Client: The target is a MoaD/ThiS family protein from Candidatus Verstraetearchaeota: MAIRIEFFATLRELLGTNSVELNCADTVGDAIFALIERFGEVFRDAVMEGEKIKEMVKILVNGRDVRELRGLETELSDGDCISIFPPVAGG

The starting nanobody is: QWQLVESGGGLVQAGGSLRLSCTASGFDGVVLSWGWYRQTAGNEREWVAFISTGGSTYYADSVKGRFTISRDNAKNTVYLQMNSLKPEDTAVYYCAALLSGYWGFSWGQGTPVTVSS

In silico complex, binder last:
């Protein structure tokens, strides 16, 4: 299973890459878990506020906001693309 | 309203074994996935192991072959079986959980593990 993660705005600079591939994530939440493992505190501090994902962070699966789907429970399929936006000004 | 409760930590000699457990106490829903992390004084938390929603398991290189993560969904519990322990495994171990309907991850309070030589 291959899931593509695309980073936007300041995340690109913080992480030093525009994208990564994950092979082992069944849900959006699993993918976020794996990204924290891969990028450590840099990624966690960018997207998390304590135990919660920052309110202004946006996560899309194939262009659709996961909060309009099943949130972190949203299931992933081979070839899916997750887009992650940090808090952004000007919506 | 809910909390993650770790147990099973303690003092053990090098080469020994410990089994950690963590339960999502008071949570009515489904735990999607679990992780174990550890932290030594003055350092960032280090990822140790992860079990996905579908049950696939992943390990940090430093513990691969020695540690096994498993889960019991009926009990909302995750386990970490730690074998062939080394002094460098000494840390406070934290469980983390991705809970259904929650926009984030929940963390336990930590359970200390000391491995003496």
């Amino acid at each position: 299973m291959a899931i593509r993660i695309e980073f936007f705005a300041t995340l690109r600079e913080l992480l030093g890459t525009n994208s990564v591939e994950l092979n082992c994530a069944d849900t959006v939440g699993d993918a976020i878990f794996a990204l924290i493992e891969r990028f450590g505190e840099v990624f966690r501090d960018a997207v998390m506020e304590g135990e919660k994902i920052k309110e202004m962070v946006k996560i899309l699966v194939n262009g659709r906001d996961v909060r309009e789907l099943r949130g972190l429970e949203t299931e992933l399929s081979d070839g899916d693309c997750i887009s992650i936006f940090p808090p952004v000004a000007g919506g | 309203q809910w909390q993650l409760v770790e147990s099973g930590g303690g003092l053990v000699q090098a080469g020994g074994s410990l089994r950690l457990s963590c339960t999502a106490s008071g949570f009515d829903g489904v735990v999607l996935s679990w992780g174990w992390y550890r932290q030594t004084a003055g350092n960032e938390r280090e990822w140790v192991a992860f079990i996905s929603t579908g049950g696939s398991t992943y390990y940090a290189d430093s513990v691969k072959g020695r540690f096994t993560i498993s889960r019991d969904n009926a009990k909302n519990t995750v386990y970490l079986q730690m074998n062939s322990l080394k002094p460098e495994d000494t840390a406070v171990y934290y469980c983390a959980a991705l809970l259904s309907g929650y926009w984030g991850f929940s963390w336990g309070q930590g359970t200390p593990v000391t491995v003496s030589s």

How does it sit?

Consultant: Its CDR3 lies along target E51 to I53, with binder W103 and F105 against largely hydrophobic surface. CDR1 and CDR2 meet the target's acidic D26, D30 and E73, while the framework faces the helix bearing target F33. Numbering runs sequentially along each chain, without an antibody scheme. Every structure and every verdict on binding here is computed, not measured.

Client: The first step is G104P in CDR3. The glycine only grazes target E51, K52, I53 and L72. What happens?

Consultant: By the model, the variant is far less likely to bind, and it has no dependable pose. Both neighbors of this glycine make backbone hydrogen bonds to the target, so proline's rigid ring may distort that pairing.

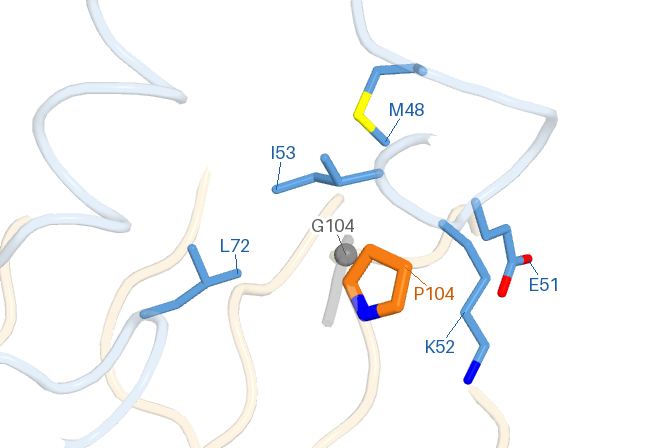
G104P laid onto the earlier pose, with the old residue gray, the new one orange, and target M48, E51, K52, I53 and L72 blue. Each close-up shows one of several predicted models, with close polar atoms joined by dashes; the text counts only contacts that most of the models share.

Client: What about S33V in CDR1, where the serine hydrogen-bonds to target D30?

Consultant: Predicted binding becomes much less likely, with no clear placement. Valine has no hydroxyl to offer the aspartate, and its branched side chain may crowd the site.

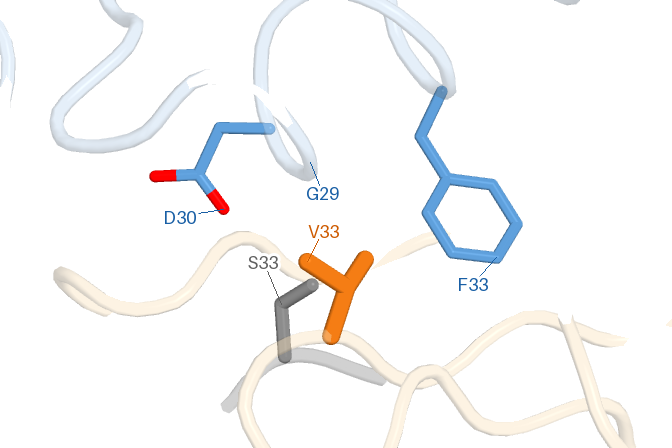
S33V beside target G29, D30 and F33.

Client: F105 in CDR3 rests against target I32, F33 and M48, and pairs backbones with E51. How does F105Y fare?

Consultant: The model finds it far less likely to bind and cannot place it reliably. The added hydroxyl probably lands in a snug, oily site that cannot satisfy it.

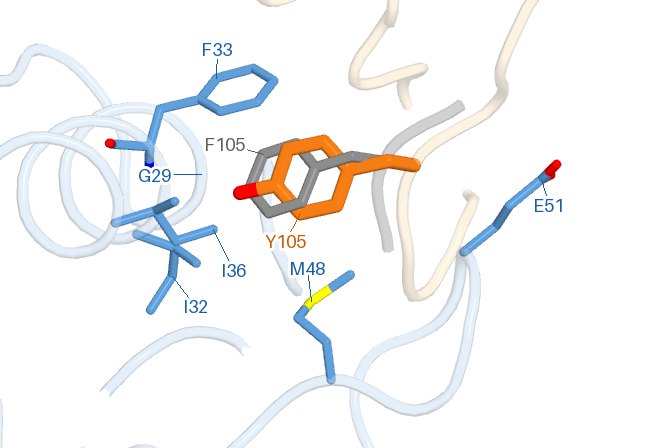
F105Y among target I32, F33, I36, M48 and E51.

Client: Next is G54H in CDR2. The glycine's backbone hydrogen-bonds to target D26.

Consultant: That is about as likely to bind, by the model, so the start remains the running best. Histidine bonds to target E75 instead of D26. Binder L98 also reaches target F33, and binder S106 bonds to target E51, but the rearranged contacts apparently bring no net gain.

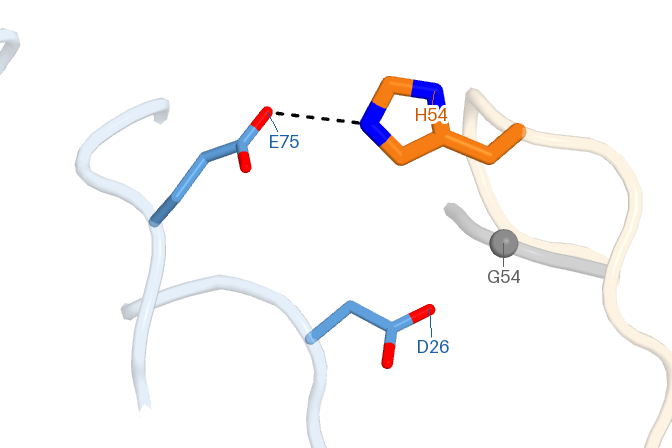
G54H near target D26 and E75.

Client: And T53S/W103S? T53 in CDR2 touches target T27 and bonds to D30. W103 bonds to the backbone of target I53 and nestles among I53, I59, V66, R67, G71 and L72.

Consultant: This pair is much less likely to bind in the prediction, and no trustworthy pose emerges. Emptying the tryptophan's pocket is the plausible cause, though the step cannot separate the swaps.

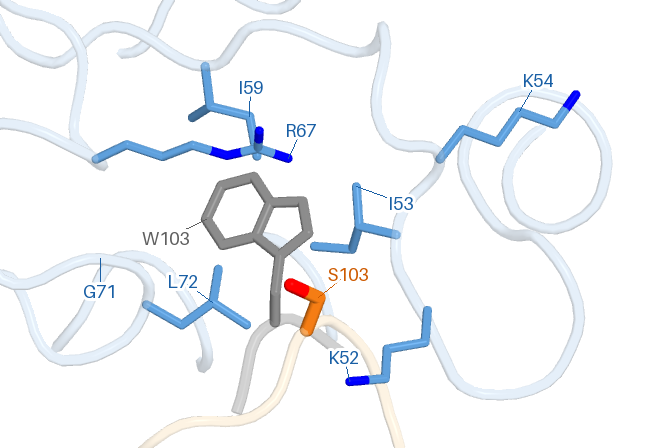
W103S laid onto the earlier pose, with target I53, I59, R67, G71 and L72.

Client: G35 in CDR1 hardly reaches target F33. What does G35W do?

Consultant: It makes the design far more likely to bind, by the model, and becomes the running best. The indole lies against target D30 and F33, probably filling space that glycine leaves empty. Binder W107 now meets F33 as binder F50 leaves it, and binder E44 no longer sits by the like-charged target E41.

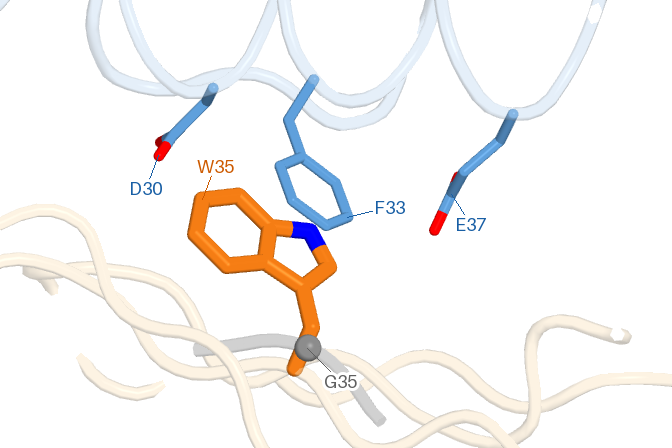
G35W with target D30, F33 and E37.

Client: From there comes S33R/W35Y. S33 bonds to target D30, and W35 covers D30 and F33.

Consultant: The modelled chance of binding drops sharply. Arginine forms a salt bridge with D30 and touches target T27, while tyrosine bonds to D30 and keeps F33. However, binder S52 loses target D26, and binder R45 approaches target R44, another positive charge. The attractive new contacts may cost the surrounding fit, with neither swap singled out.

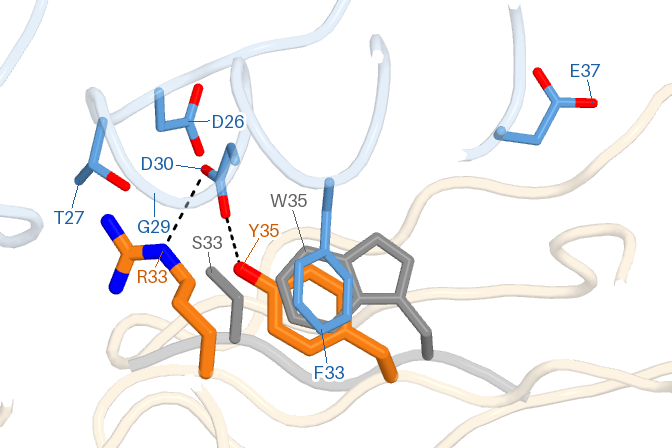
S33R/W35Y facing target D26, T27, D30 and F33.

Client: Y58 in CDR2 leans on target C24. What of Y58L?

Consultant: The model rates it less likely to bind. Leucine still touches C24, and binder Y37 picks up target F33, so the contacts do not explain the decline.

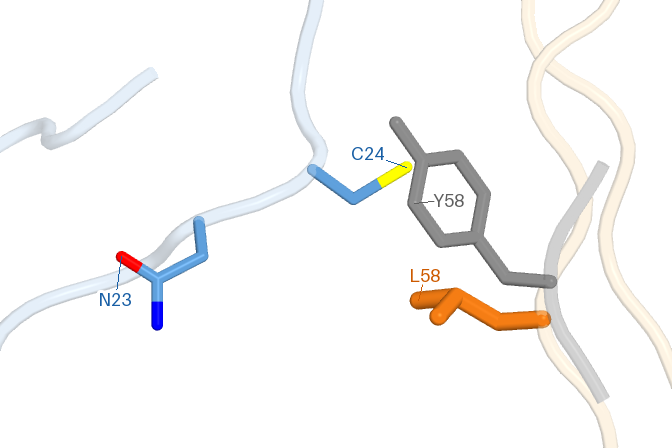
Y58L next to target N23 and C24.

Client: How about G54R? In the running best, this glycine only brushes target D26.

Consultant: Binding is more likely by the model, and R54 joins W35 in the running best. Arginine forms salt bridges with target D26 and E75, and its backbone bonds to D26. Its reach and positive charge probably suit this acidic pair better than the shorter, mostly neutral histidine, although that swap is on a different background.

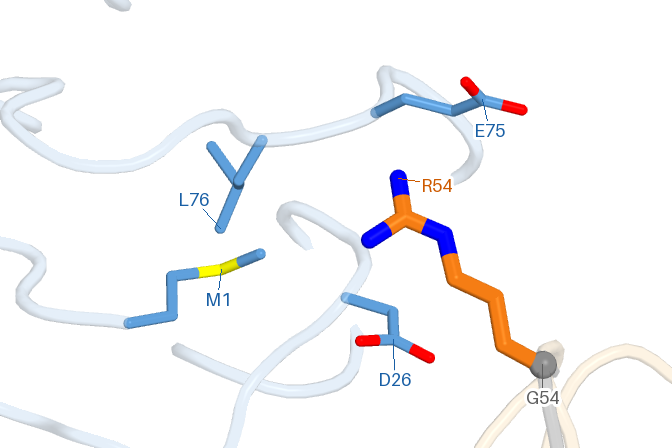
G54R with target M1, D26, E75 and L76.

Client: S100D/G104S changes CDR3. S100 is in marginal contact with target E73, as G104 is with E51 to I53 and L72.

Consultant: The prediction makes this far less likely to bind and leaves the pose unresolved. Aspartate may repel E73, or position 104 may need glycine's small size and flexibility, which would also fit G104P.

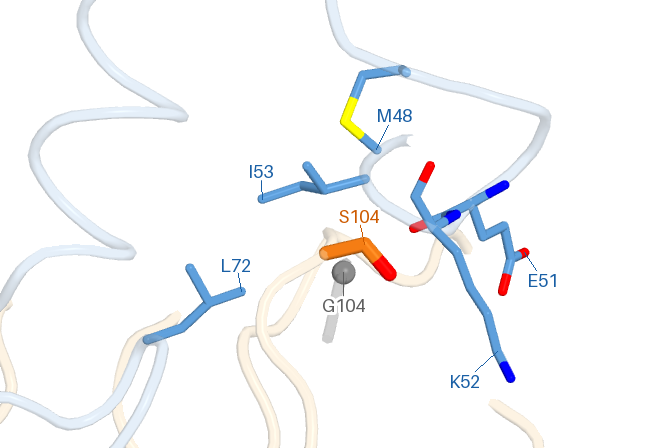
G104S laid onto the earlier pose, near target E51, K52, I53 and L72.

Client: What about G101R/W103D, in the same loop? G101's backbone bonds to target E73, and W103 occupies the pocket around target I53 and L72.

Consultant: Much less likely to bind, says the model, with no convincing arrangement. A carboxylate in that hydrophobic pocket should be costly, though losing the glycine could also reshape the loop.

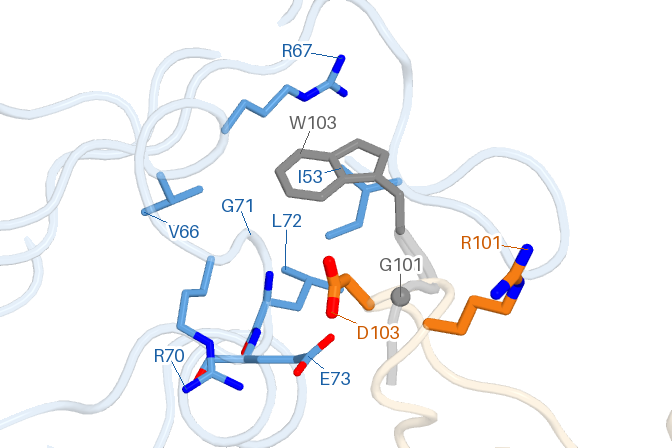
G101R/W103D laid onto the earlier pose, with target I53, V66, R67, L72 and E73.

Client: W35 lies against target D30 and F33. How does W35F compare?

Consultant: It comes out less likely to bind in the model. Phenylalanine keeps F33 but loses D30, suggesting that the smaller ring fills this space less completely.

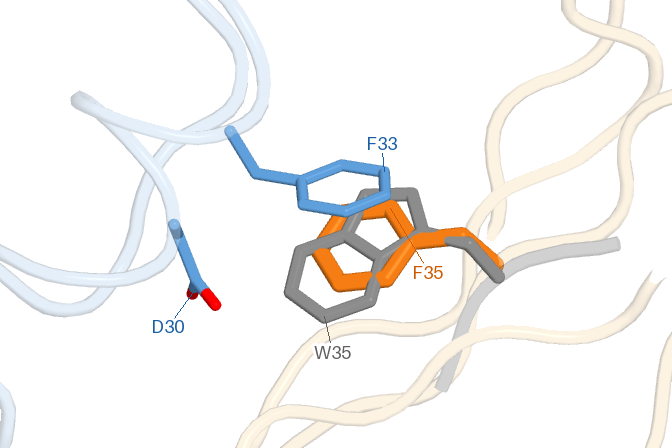
W35F against target D30 and F33.

Client: And S52T in CDR2, where serine touches and hydrogen-bonds to target D26?

Consultant: The predicted likelihood of binding is essentially unchanged, and serine stays. Threonine makes the same contacts, so the hydroxyl seems to do the work while the extra methyl is tolerated.

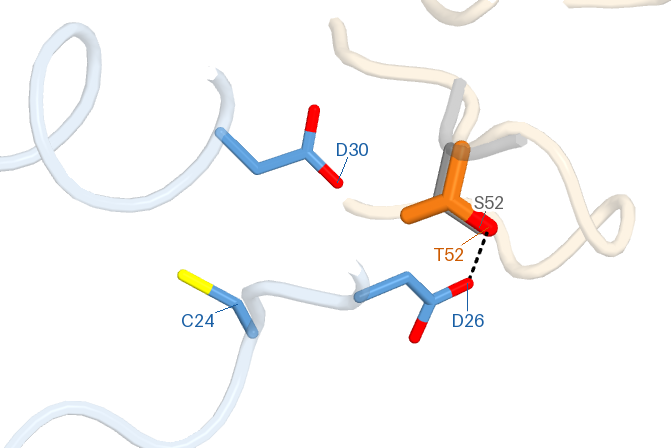
S52T beside target C24, D26 and D30.

Client: V30L/L32I alters CDR1. V30 has no lasting contact with the target, and L32 rests on target E73.

Consultant: Together they make binding more likely, by the model, and both enter the running best. L30 still has no stable contact, and I32 stays on E73. Binder S100 gains a hydrogen bond to E73, while binder R54 trades its backbone bond to target D26 for a bond to the backbone of target L76. A subtle loop shift may be responsible, but neither swap can take the credit alone.

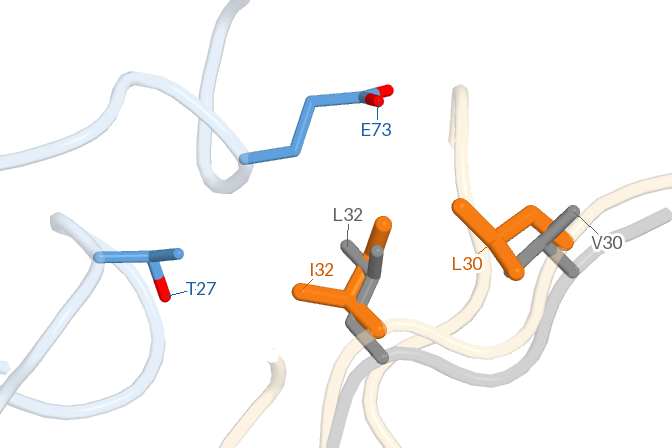
V30L/L32I with target T27 and E73.

Client: What comes of S33N/W103T? The serine bonds to target D30, and the tryptophan spans the pocket lined by target I53, I59, V66 and L72.

Consultant: The design becomes far less likely to bind in the prediction, with no reliable pose. Threonine is presumably too small for the pocket, and asparagine may be too long beside D30. Either could suffice.

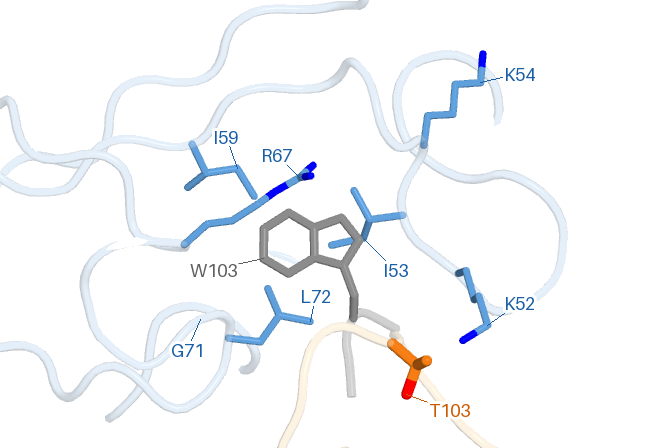
W103T laid onto the earlier pose, among target I53, I59, R67 and L72.

Client: I32 sits against target E73. What does I32P do?

Consultant: By the model, it leaves binding much less likely. Proline only skims E73, and its constrained backbone may also disturb CDR1 right beside S33, although no other contact is lost.

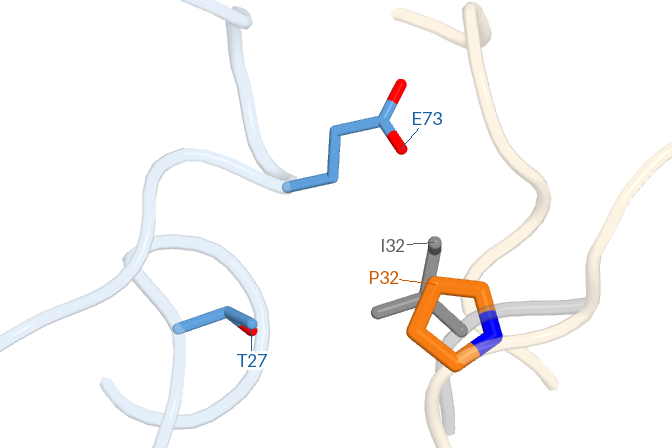
I32P near target T27 and E73.

Client: And T53K? In the running best, T53 makes only glancing contact with target D26 and T27.

Consultant: The model sees it as neither more nor less likely to bind, so threonine stays. Lysine forms a salt bridge with target E75, perhaps adding little because binder R54 already engages that charge.

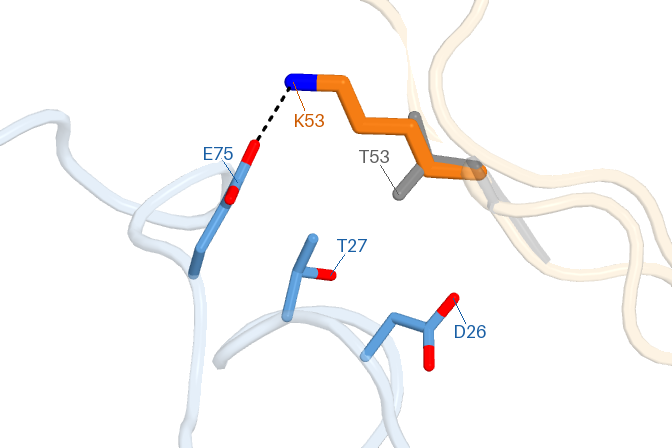
T53K with target D26, T27 and E75.

Client: Then there is S33L/S56A. S33 bonds to target D30, while S56 in CDR2 scarcely meets target D26.

Consultant: Binding is predicted to be far less likely, and the placement is uncertain. As with S33V, a hydrophobic group replacing the hydroxyl beside D30 is the natural suspect, but S56A may contribute.

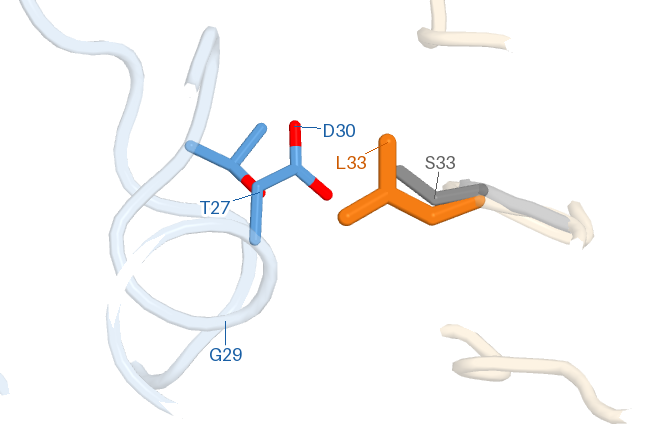
S33L laid onto the earlier pose, beside target T27, G29 and D30.

Client: W35 now rests on target F33. What happens with W35G?

Consultant: Going back to glycine makes the design much less likely to bind, by the model. Position 35 loses its hold on the target, and binder Y37 and W107 leave F33, though binder F50 returns to it. The tryptophan appears to organize this aromatic cluster even with the later swaps in place.

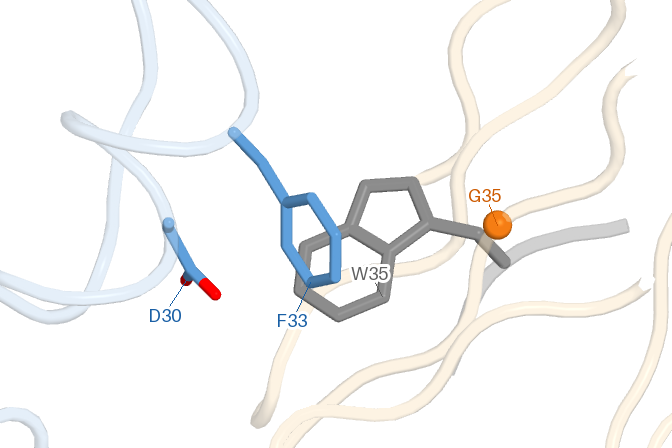
W35G opposite target D30 and F33.

Client: Which design comes out best overall?

Consultant: The one carrying V30L/L32I/G35W/G54R. The model is confident of its interface and finds it far more likely to bind than the start. Its sequence is: QWQLVESGGGLVQAGGSLRLSCTASGFDGLVISWWWYRQTAGNEREWVAFISTRGSTYYADSVKGRFTISRDNAKNTVYLQMNSLKPEDTAVYYCAALLSGYWGFSWGQGTPVTVSS

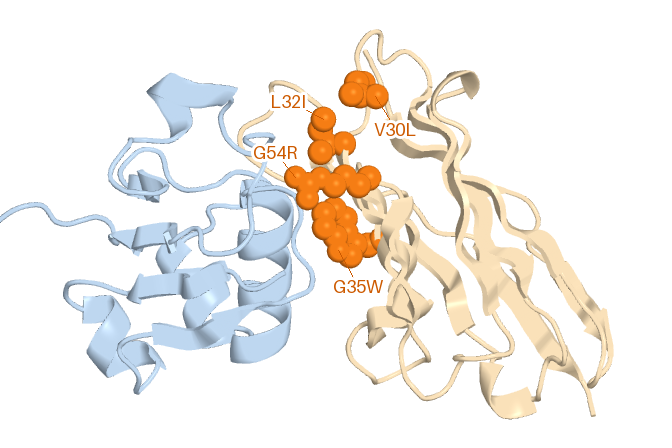
The whole final complex, with the target pale blue, the binder pale orange and the side chains of V30L/L32I/G35W/G54R as orange spheres.

Client: So what does this target want from a binder?

Consultant: The predictions favor aromatic cover for target F33. That means tryptophan at binder 35, ahead of phenylalanine and far ahead of glycine, and phenylalanine rather than tyrosine at 105. They also favor keeping binder W103 in the pocket around target I53 and L72, though its replacements all come paired with other swaps. Glycine appears to suit binder 104, between the residues that pair with the target's backbone.

On the acidic surface, they favor serine at binder 33 for target D30, a small hydroxyl side chain at 52 for target D26, and arginine at 54 to span target D26 and E75. Binder 32 does well with an aliphatic side chain against target E73, best as isoleucine alongside binder L30, and 58 prefers tyrosine to leucine.

The predictions argue against proline at binder 32 or 104, larger or hydrophobic residues at 33, and small polar ones at 103. An added salt bridge is not enough by itself: it seems to help where it reaches an unpaired charge and leaves the surrounding fit intact.